The target is a putative zinc ribbon domain-containing protein from Bacteroidota, possibly just one domain of it.

Target sequence: MENKIICQSCGMPLDTEAVKGTEKNGLKSNEYCKYCYEDGTFKNPKMNLEDMENNVKNQMKKLELHEYAIQKAVNILPALKRWKSN

Starting antibody Fv, numbered sequentially along each chain: VH: EVQLVESGAEVKKPGASVKVSCKASGYSFTIHLMHWVRQAPGQRLEWMGWILPYYDKTKYSQKFQDRVTITRDTSASTAYMELSSLRSEDTAIYYCARLDIYRDFAGGGENAPKEFYWGQGTLVTVSS VL: QSALTQPASVSGSPGQSITISCTGTSSNIGRNDDVSWFQQHPGKAPKLMLYDVSKRPSGVSSRFSGSKSGNTASLTISGLQAEDEADYYCSSEAGSYVEVFGGGTKLTVL

Every structure and binding outcome here is computed rather than measured.

## VH G107S + VL Y97V

Suppose VH G107S + VL Y97V were present. Would predicted binding be poorer? Yes, poorer. In CDR-L3, valine still rests against the target's K62 and L63 but cannot replace tyrosine's hydrogen bond to Q59. In CDR-H3, serine only grazes the target, as glycine did. VH L52 also loses contact with target L63. The starting design stays.

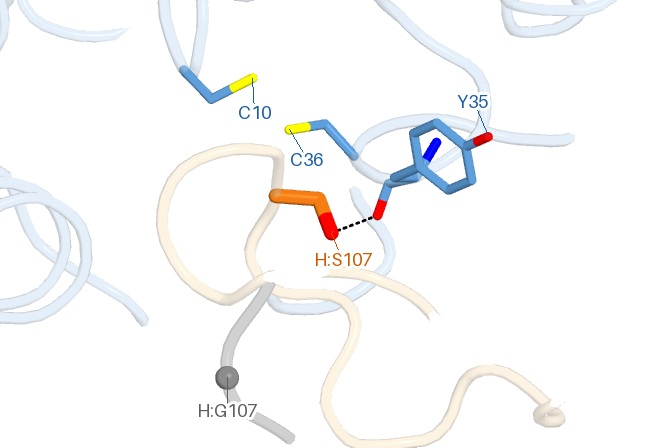
VH G107S near target C10, Y35 and C36, with the old binder overlaid on the new pose (old side chain gray, new orange, target blue). These views use one predicted model apiece and draw its polar contacts as dashes; the description keeps to bonds found in a majority of the models.

## VH Y102L + D104L + VL Y97F

Which way would VH Y102L + D104L + VL Y97F move predicted binding? Downward. VH Y102 lay against the target's M12, V19, C33 and Y35, whereas leucine meets L63 instead. VH L104 trades a backbone hydrogen bond to target N55 for contact with M60, and VL F97 lacks the hydroxyl to bond with target Q59. CDR-H3 appears to have shifted.

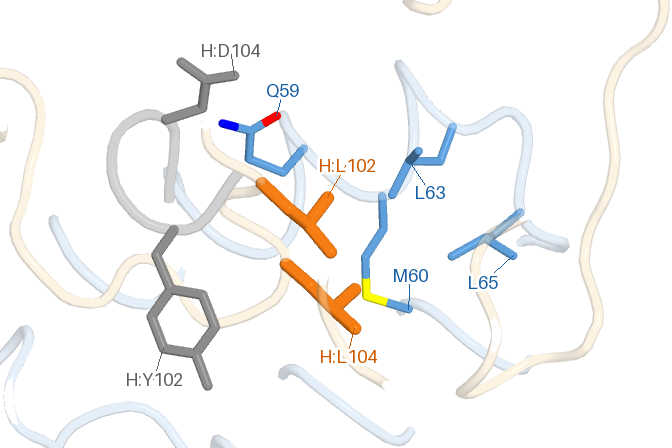
VH Y102L + D104L near target Q59, M60, L63 and L65, with the old binder overlaid.

## VH G107S + VL D34Y

Is VH G107S + VL D34Y predicted to bind more strongly or weakly than the starting design? Neither, it is about on par. VH S107 skims the same target residues as glycine, and VL Y34 in CDR-L1 just brushes target K62. Serine thus seems tolerable, which casts suspicion on VL Y97V in the first variant. Neither mutation is kept.

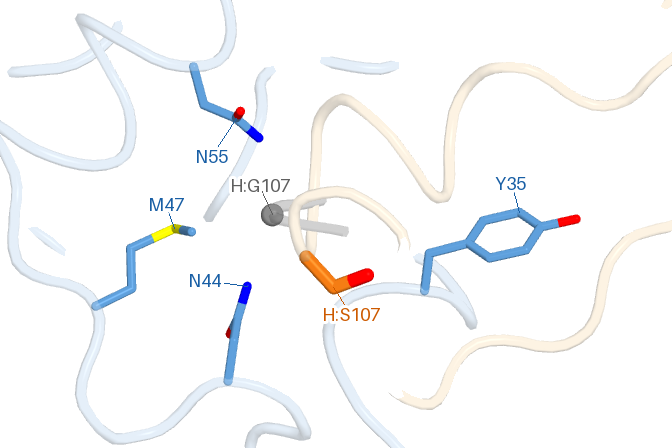
VH G107S near target Y35, N44, M47 and N55.

## VH L33F + Y55I + R103Q + VL E93D

Is VH L33F + Y55I + R103Q + VL E93D a predicted help or hindrance? A large hindrance. The model cannot place this variant reliably, so its contacts are unknown. Previously, VH L33 touched target L63, VH Y55 covered target L65 and A69, and VH R103 lay against target Y35. VL E93 formed a salt bridge with target K62, which a shorter aspartate may struggle to reach.

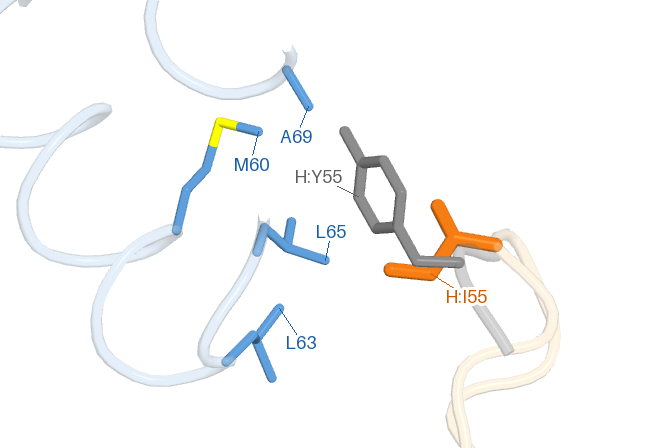
VH Y55I near target M60, L63, L65 and A69.

## VH Y27F + F105R + VL D34Y + Y97W

With VH Y27F + F105R + VL D34Y + Y97W, would the model expect a poorer binder? Yes. VH F105 nestled among the target's M12, V56, Q59, M60 and L63, a largely hydrophobic patch. Arginine keeps V56 and Q59 and bonds to the C10 backbone, but its charge probably suits this spot badly. VL W97 loses the hydrogen bond to target Q59, while VH F27 and VL Y34 remain peripheral.

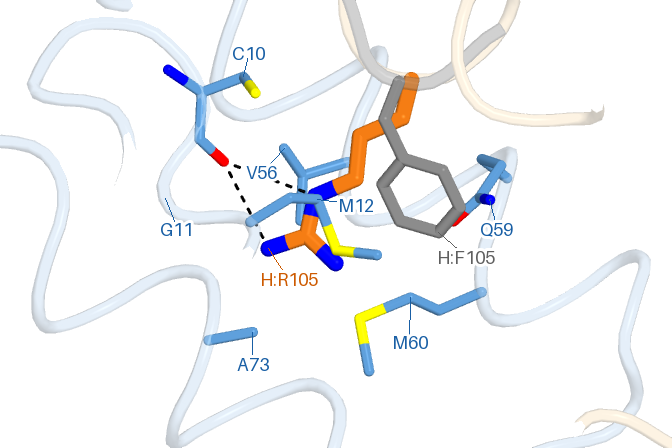
VH F105R near target C10, M12, V56, Q59 and M60.

## VH I31V + R103I

In what direction would VH I31V + R103I shift computed binding? Downward. Valine in CDR-H1 keeps target P13 and adds M12. Isoleucine also meets M12, leaving the target's Y35, where arginine lay. VH D100 loses its hydrogen bond and packing with Y35 too, so a looser hold on that ring may outweigh the gains.

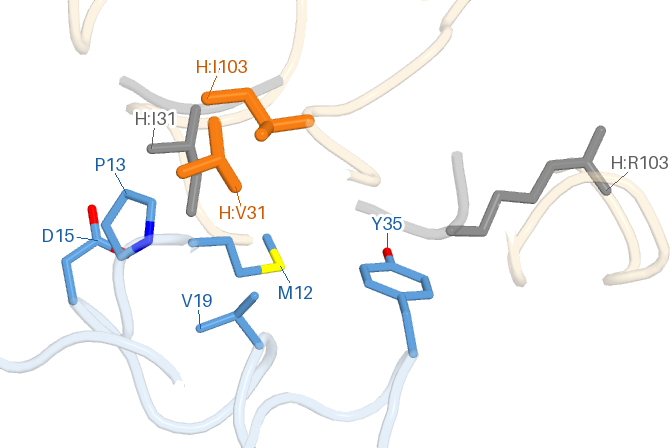
VH I31V + R103I near target M12, P13, V19 and Y35.

## VH I31L + Y102F + F105T

Is VH I31L + Y102F + F105T a stronger or weaker binder in the prediction? Weaker. VH L31 adds target M12, but VH F102 gives up target V19, C33 and the hydrogen bond to P13's backbone. Small, polar VH T105 offers just a hydrogen bond to target Q59, likely a poor exchange for phenylalanine's broad hydrophobic contact.

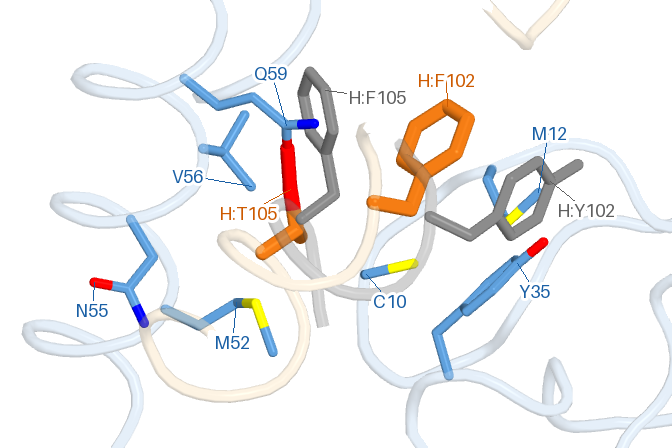
VH F105T + Y102F near target M12, Y35, V56 and Q59.

## VH S28T + Y102P + G107R + VL S96G

What is the computed verdict on VH S28T + Y102P + G107R + VL S96G? A major hindrance, with no trustworthy pose. Proline removes the ring at VH 102 and constrains the backbone. Glycine removes the VL S96 hydroxyl, at a position that hydrogen-bonded to target E64 and the K62 backbone. Either could matter, as could the added bulk at VH 107 or disturbing VH S28's bond to target D15.

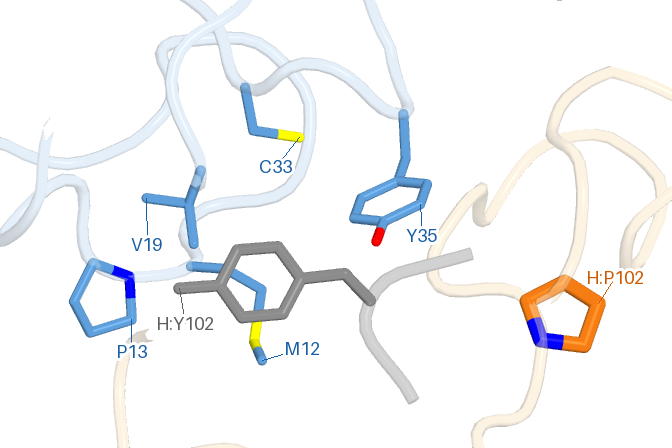
VH Y102P near target M12, P13, V19, C33 and Y35, with the variant overlaid on the earlier pose.

## VH Y54F + Y102H + D104N + A112V

Suppose VH Y54F + Y102H + D104N + A112V were present. Would predicted binding suffer? No, it improves, making this the best design so far. Histidine, another flat ring, keeps tyrosine's packing against the target's M12, V19, C33 and Y35, though not the bond to P13. Asparagine preserves aspartate's contacts with target N55 and Q59 without the charge. VH V112 still meets target Y35, and VH F54 makes no consistent contact.

VH I101 gains target L63, but two hydrogen bonds disappear elsewhere, so the contacts do not single out a cause.

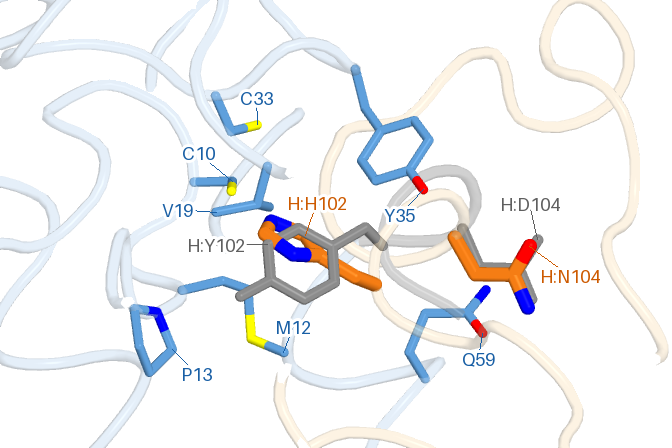
VH Y102H + D104N near target M12, V19, C33, Y35 and Q59.

## VH H32D + F54L + VL E99M

Where would VH H32D + F54L + VL E99M take predicted binding? Upward, and all three are carried forward. Leucine in CDR-H2 settles against the target's P13, a nonpolar partner that phenylalanine did not steadily engage. VH T30 also gains a hydrogen bond to target D15. The other two positions stay out of regular contact, though indirect contributions are possible.

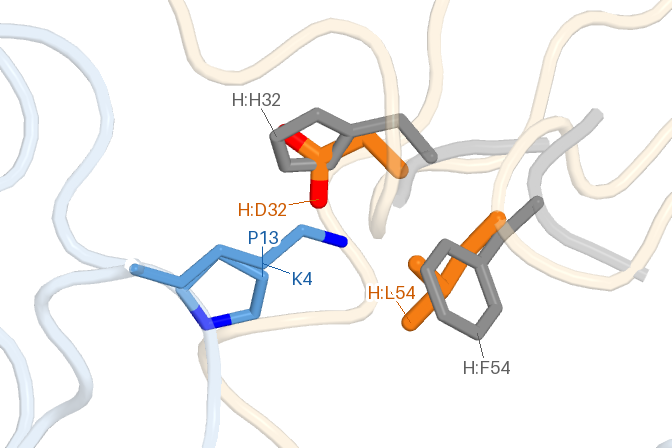
VH F54L + H32D near target K4 and P13.

## VH D100F + F105L + G107N + VL Y97I

Is VH D100F + F105L + G107N + VL Y97I expected to be stronger or weaker than the best design so far? Weaker. VH F100 packs against target Y35, which aspartate now only brushed, and VH N107 stays marginal. However, VH L105 leaves phenylalanine's patch for target C10, C36 and M52, suggesting that hydrophobicity alone is not enough there. VL I97 cannot hydrogen-bond to target Q59.

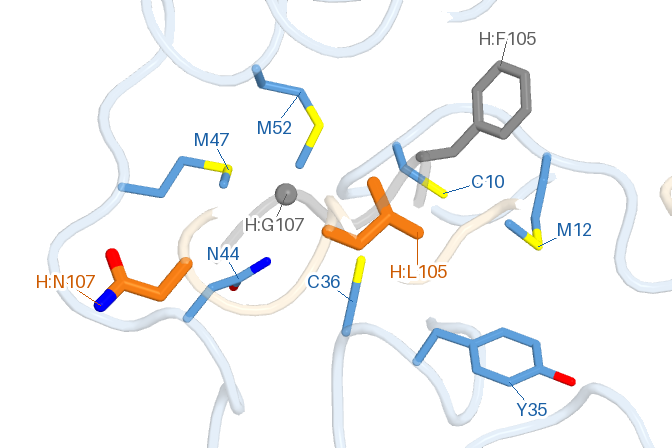
VH F105L + G107N near target C10, C36, N44, M47 and M52, with the old binder overlaid.

## VH L52K + Y55P + G107K + VL E93D

Would VH L52K + Y55P + G107K + VL E93D help or hinder in the model? Hinder, severely, and no dependable pose emerges. Lysine puts a charge where VH L52 met target L63, and proline removes the ring covering target M60, L65 and A69. Both plausibly spoil hydrophobic packing, but the bulkier VH 107 and the shortened VL 93, partner to target K62, may share the blame.

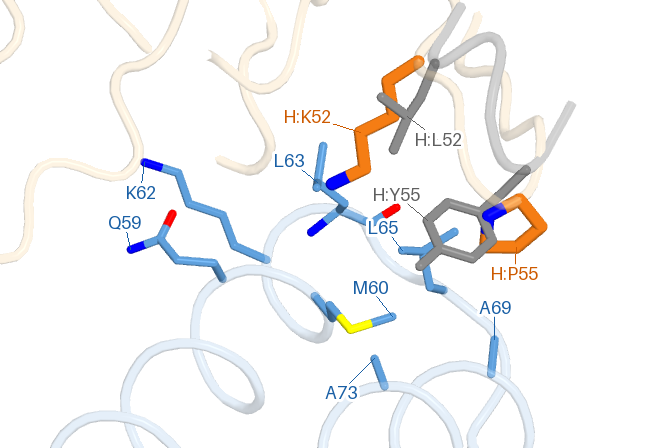
VH Y55P + L52K near target M60, L63, L65 and A69, with the variant overlaid on the earlier pose.

## VH T30L + H102D + V112P

Given VH T30L + H102D + V112P, would computed binding be poorer? Yes. Leucine touches target D15 but cannot hydrogen-bond to it as threonine did. VH D102 abandons target M12, C33 and Y35 for a backbone bond to Q59, while VH P112 keeps Y35. VH F105 also slips off target M60 and L63, hinting that the ring at 102 helps seat the loop.

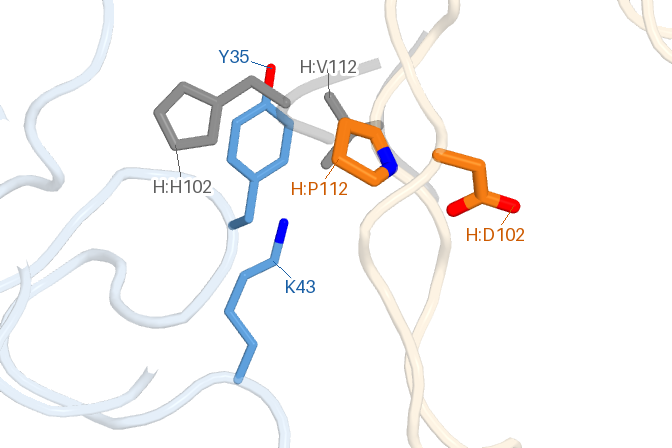
VH H102D + V112P near target Y35 and K43, with the old binder overlaid.

## VH F105G + VL S96N + Y97M

Which way does predicted binding go with VH F105G + VL S96N + Y97M? Downward. With no side chain, VH G105 vacates the hydrophobic patch and merely skims target N55. VL N96 keeps the hydrogen bond to target E64 but loses the one to K62's backbone, and VL M97 only grazes tyrosine's former partners. Both loops seem to lose their grip.

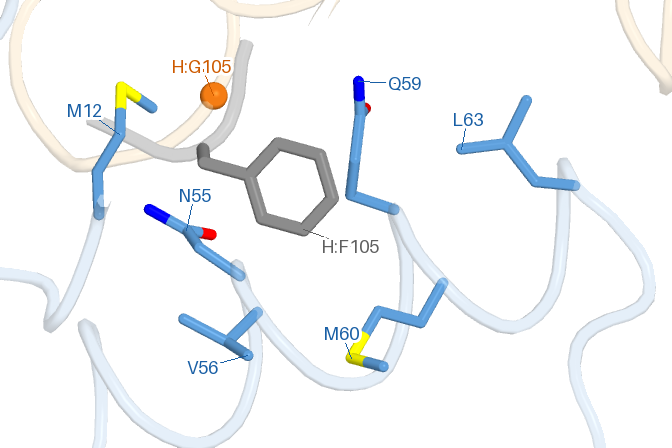
VH F105G near target M12, N55, V56, Q59, M60 and L63.

## VH Y27S + L52D + K59R + VL S96T

Is VH Y27S + L52D + K59R + VL S96T modelled as stronger or weaker? Much weaker. VH D52 hardly reaches target L63, an unlikely partner for a charged group. VH R59 preserves lysine's salt bridge with target E64 but not its packing, and VL T96 loses both of serine's hydrogen bonds. VH 27 stays peripheral. The damage probably centers on the target's K62 to E64 stretch.

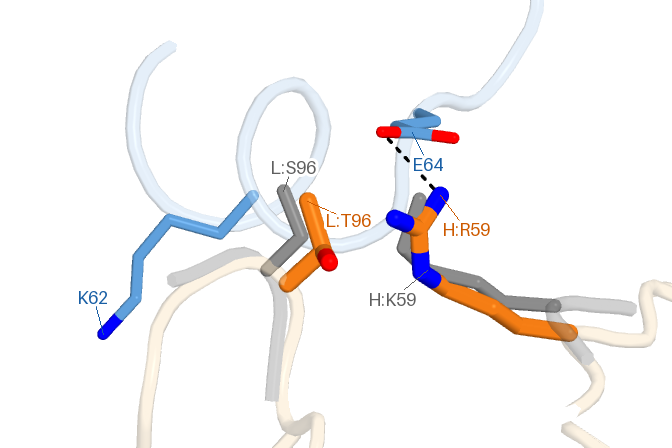
VL S96T + VH K59R near target K62 and E64.

## VH I31T + L99D

How does the prediction judge VH I31T + L99D: help, hindrance or neither? A help, and both are kept. Threonine, branched like isoleucine but smaller and more polar, still packs against the target's M12 and P13. VH 99 has no lasting target contact before or after, and VH Y55 loses target A69. The contacts do not explain this gain.

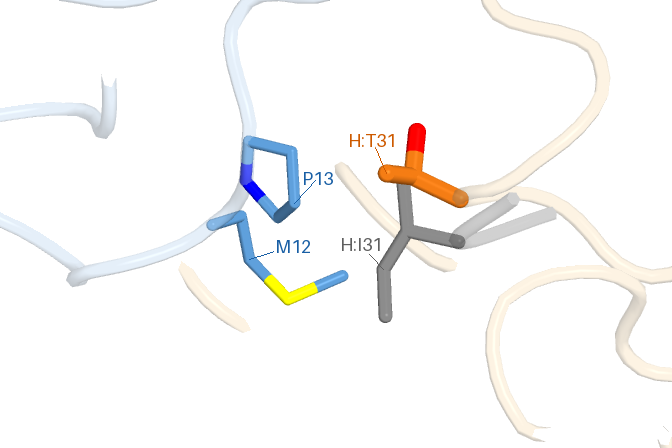
VH I31T near target M12 and P13.

## What this target wants

The best design overall carries VH I31T + H32D + Y54L + L99D + Y102H + D104N + A112V + VL E99M. It is predicted to bind far better than the start, with a confidently modelled interface.

Final sequence: VH: EVQLVESGAEVKKPGASVKVSCKASGYSFTTDLMHWVRQAPGQRLEWMGWILPLYDKTKYSQKFQDRVTITRDTSASTAYMELSSLRSEDTAIYYCARDDIHRNFAGGGENVPKEFYWGQGTLVTVSS VL: QSALTQPASVSGSPGQSITISCTGTSSNIGRNDDVSWFQQHPGKAPKLMLYDVSKRPSGVSSRFSGSKSGNTASLTISGLQAEDEADYYCSSEAGSYVMVFGGGTKLTVL

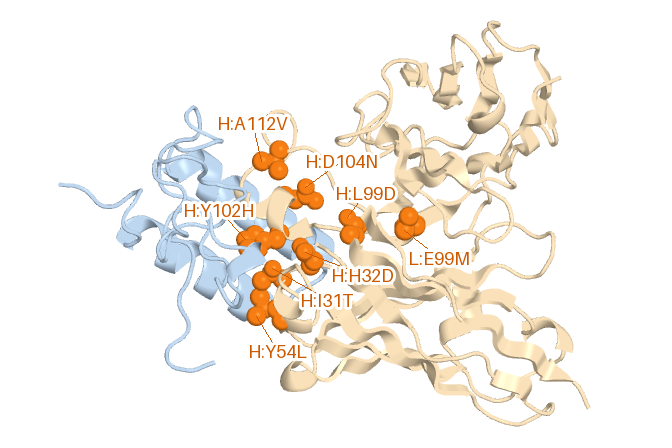
The final complex, with the target pale blue, the binder pale orange and side chains that differ from the start as orange spheres.

Because mutations always came in groups, preferences at single positions are inferences. In CDR-H3, the predictions favor phenylalanine at VH 105, against the target's M12, V56, Q59, M60 and L63. They also favor a ring with a polar group, histidine or tyrosine, at VH 102, against target M12, V19, C33 and Y35. VH R103 and V112 add packing on Y35.

Around target L63 and L65, they favor hydrophobic and aromatic cover from VH L33, W50, L52 and Y55. Polar partners complete that region: VH K57 and K59 and VL S96 for target E64, VL E93 for K62, and VL Y97 for Q59. Elsewhere, VH T31 and L54 meet target P13, while the hydroxyls of VH S28 and T30 suit target D15.

The predictions argue against replacing VH F105 or VL Y97, putting a charge at VH 52, or removing the ring at VH 55 or 102. Variants that shorten VL E93 or alter VL S96 also fare poorly. The predicted gains all come with those anchors preserved and the residues around them adjusted.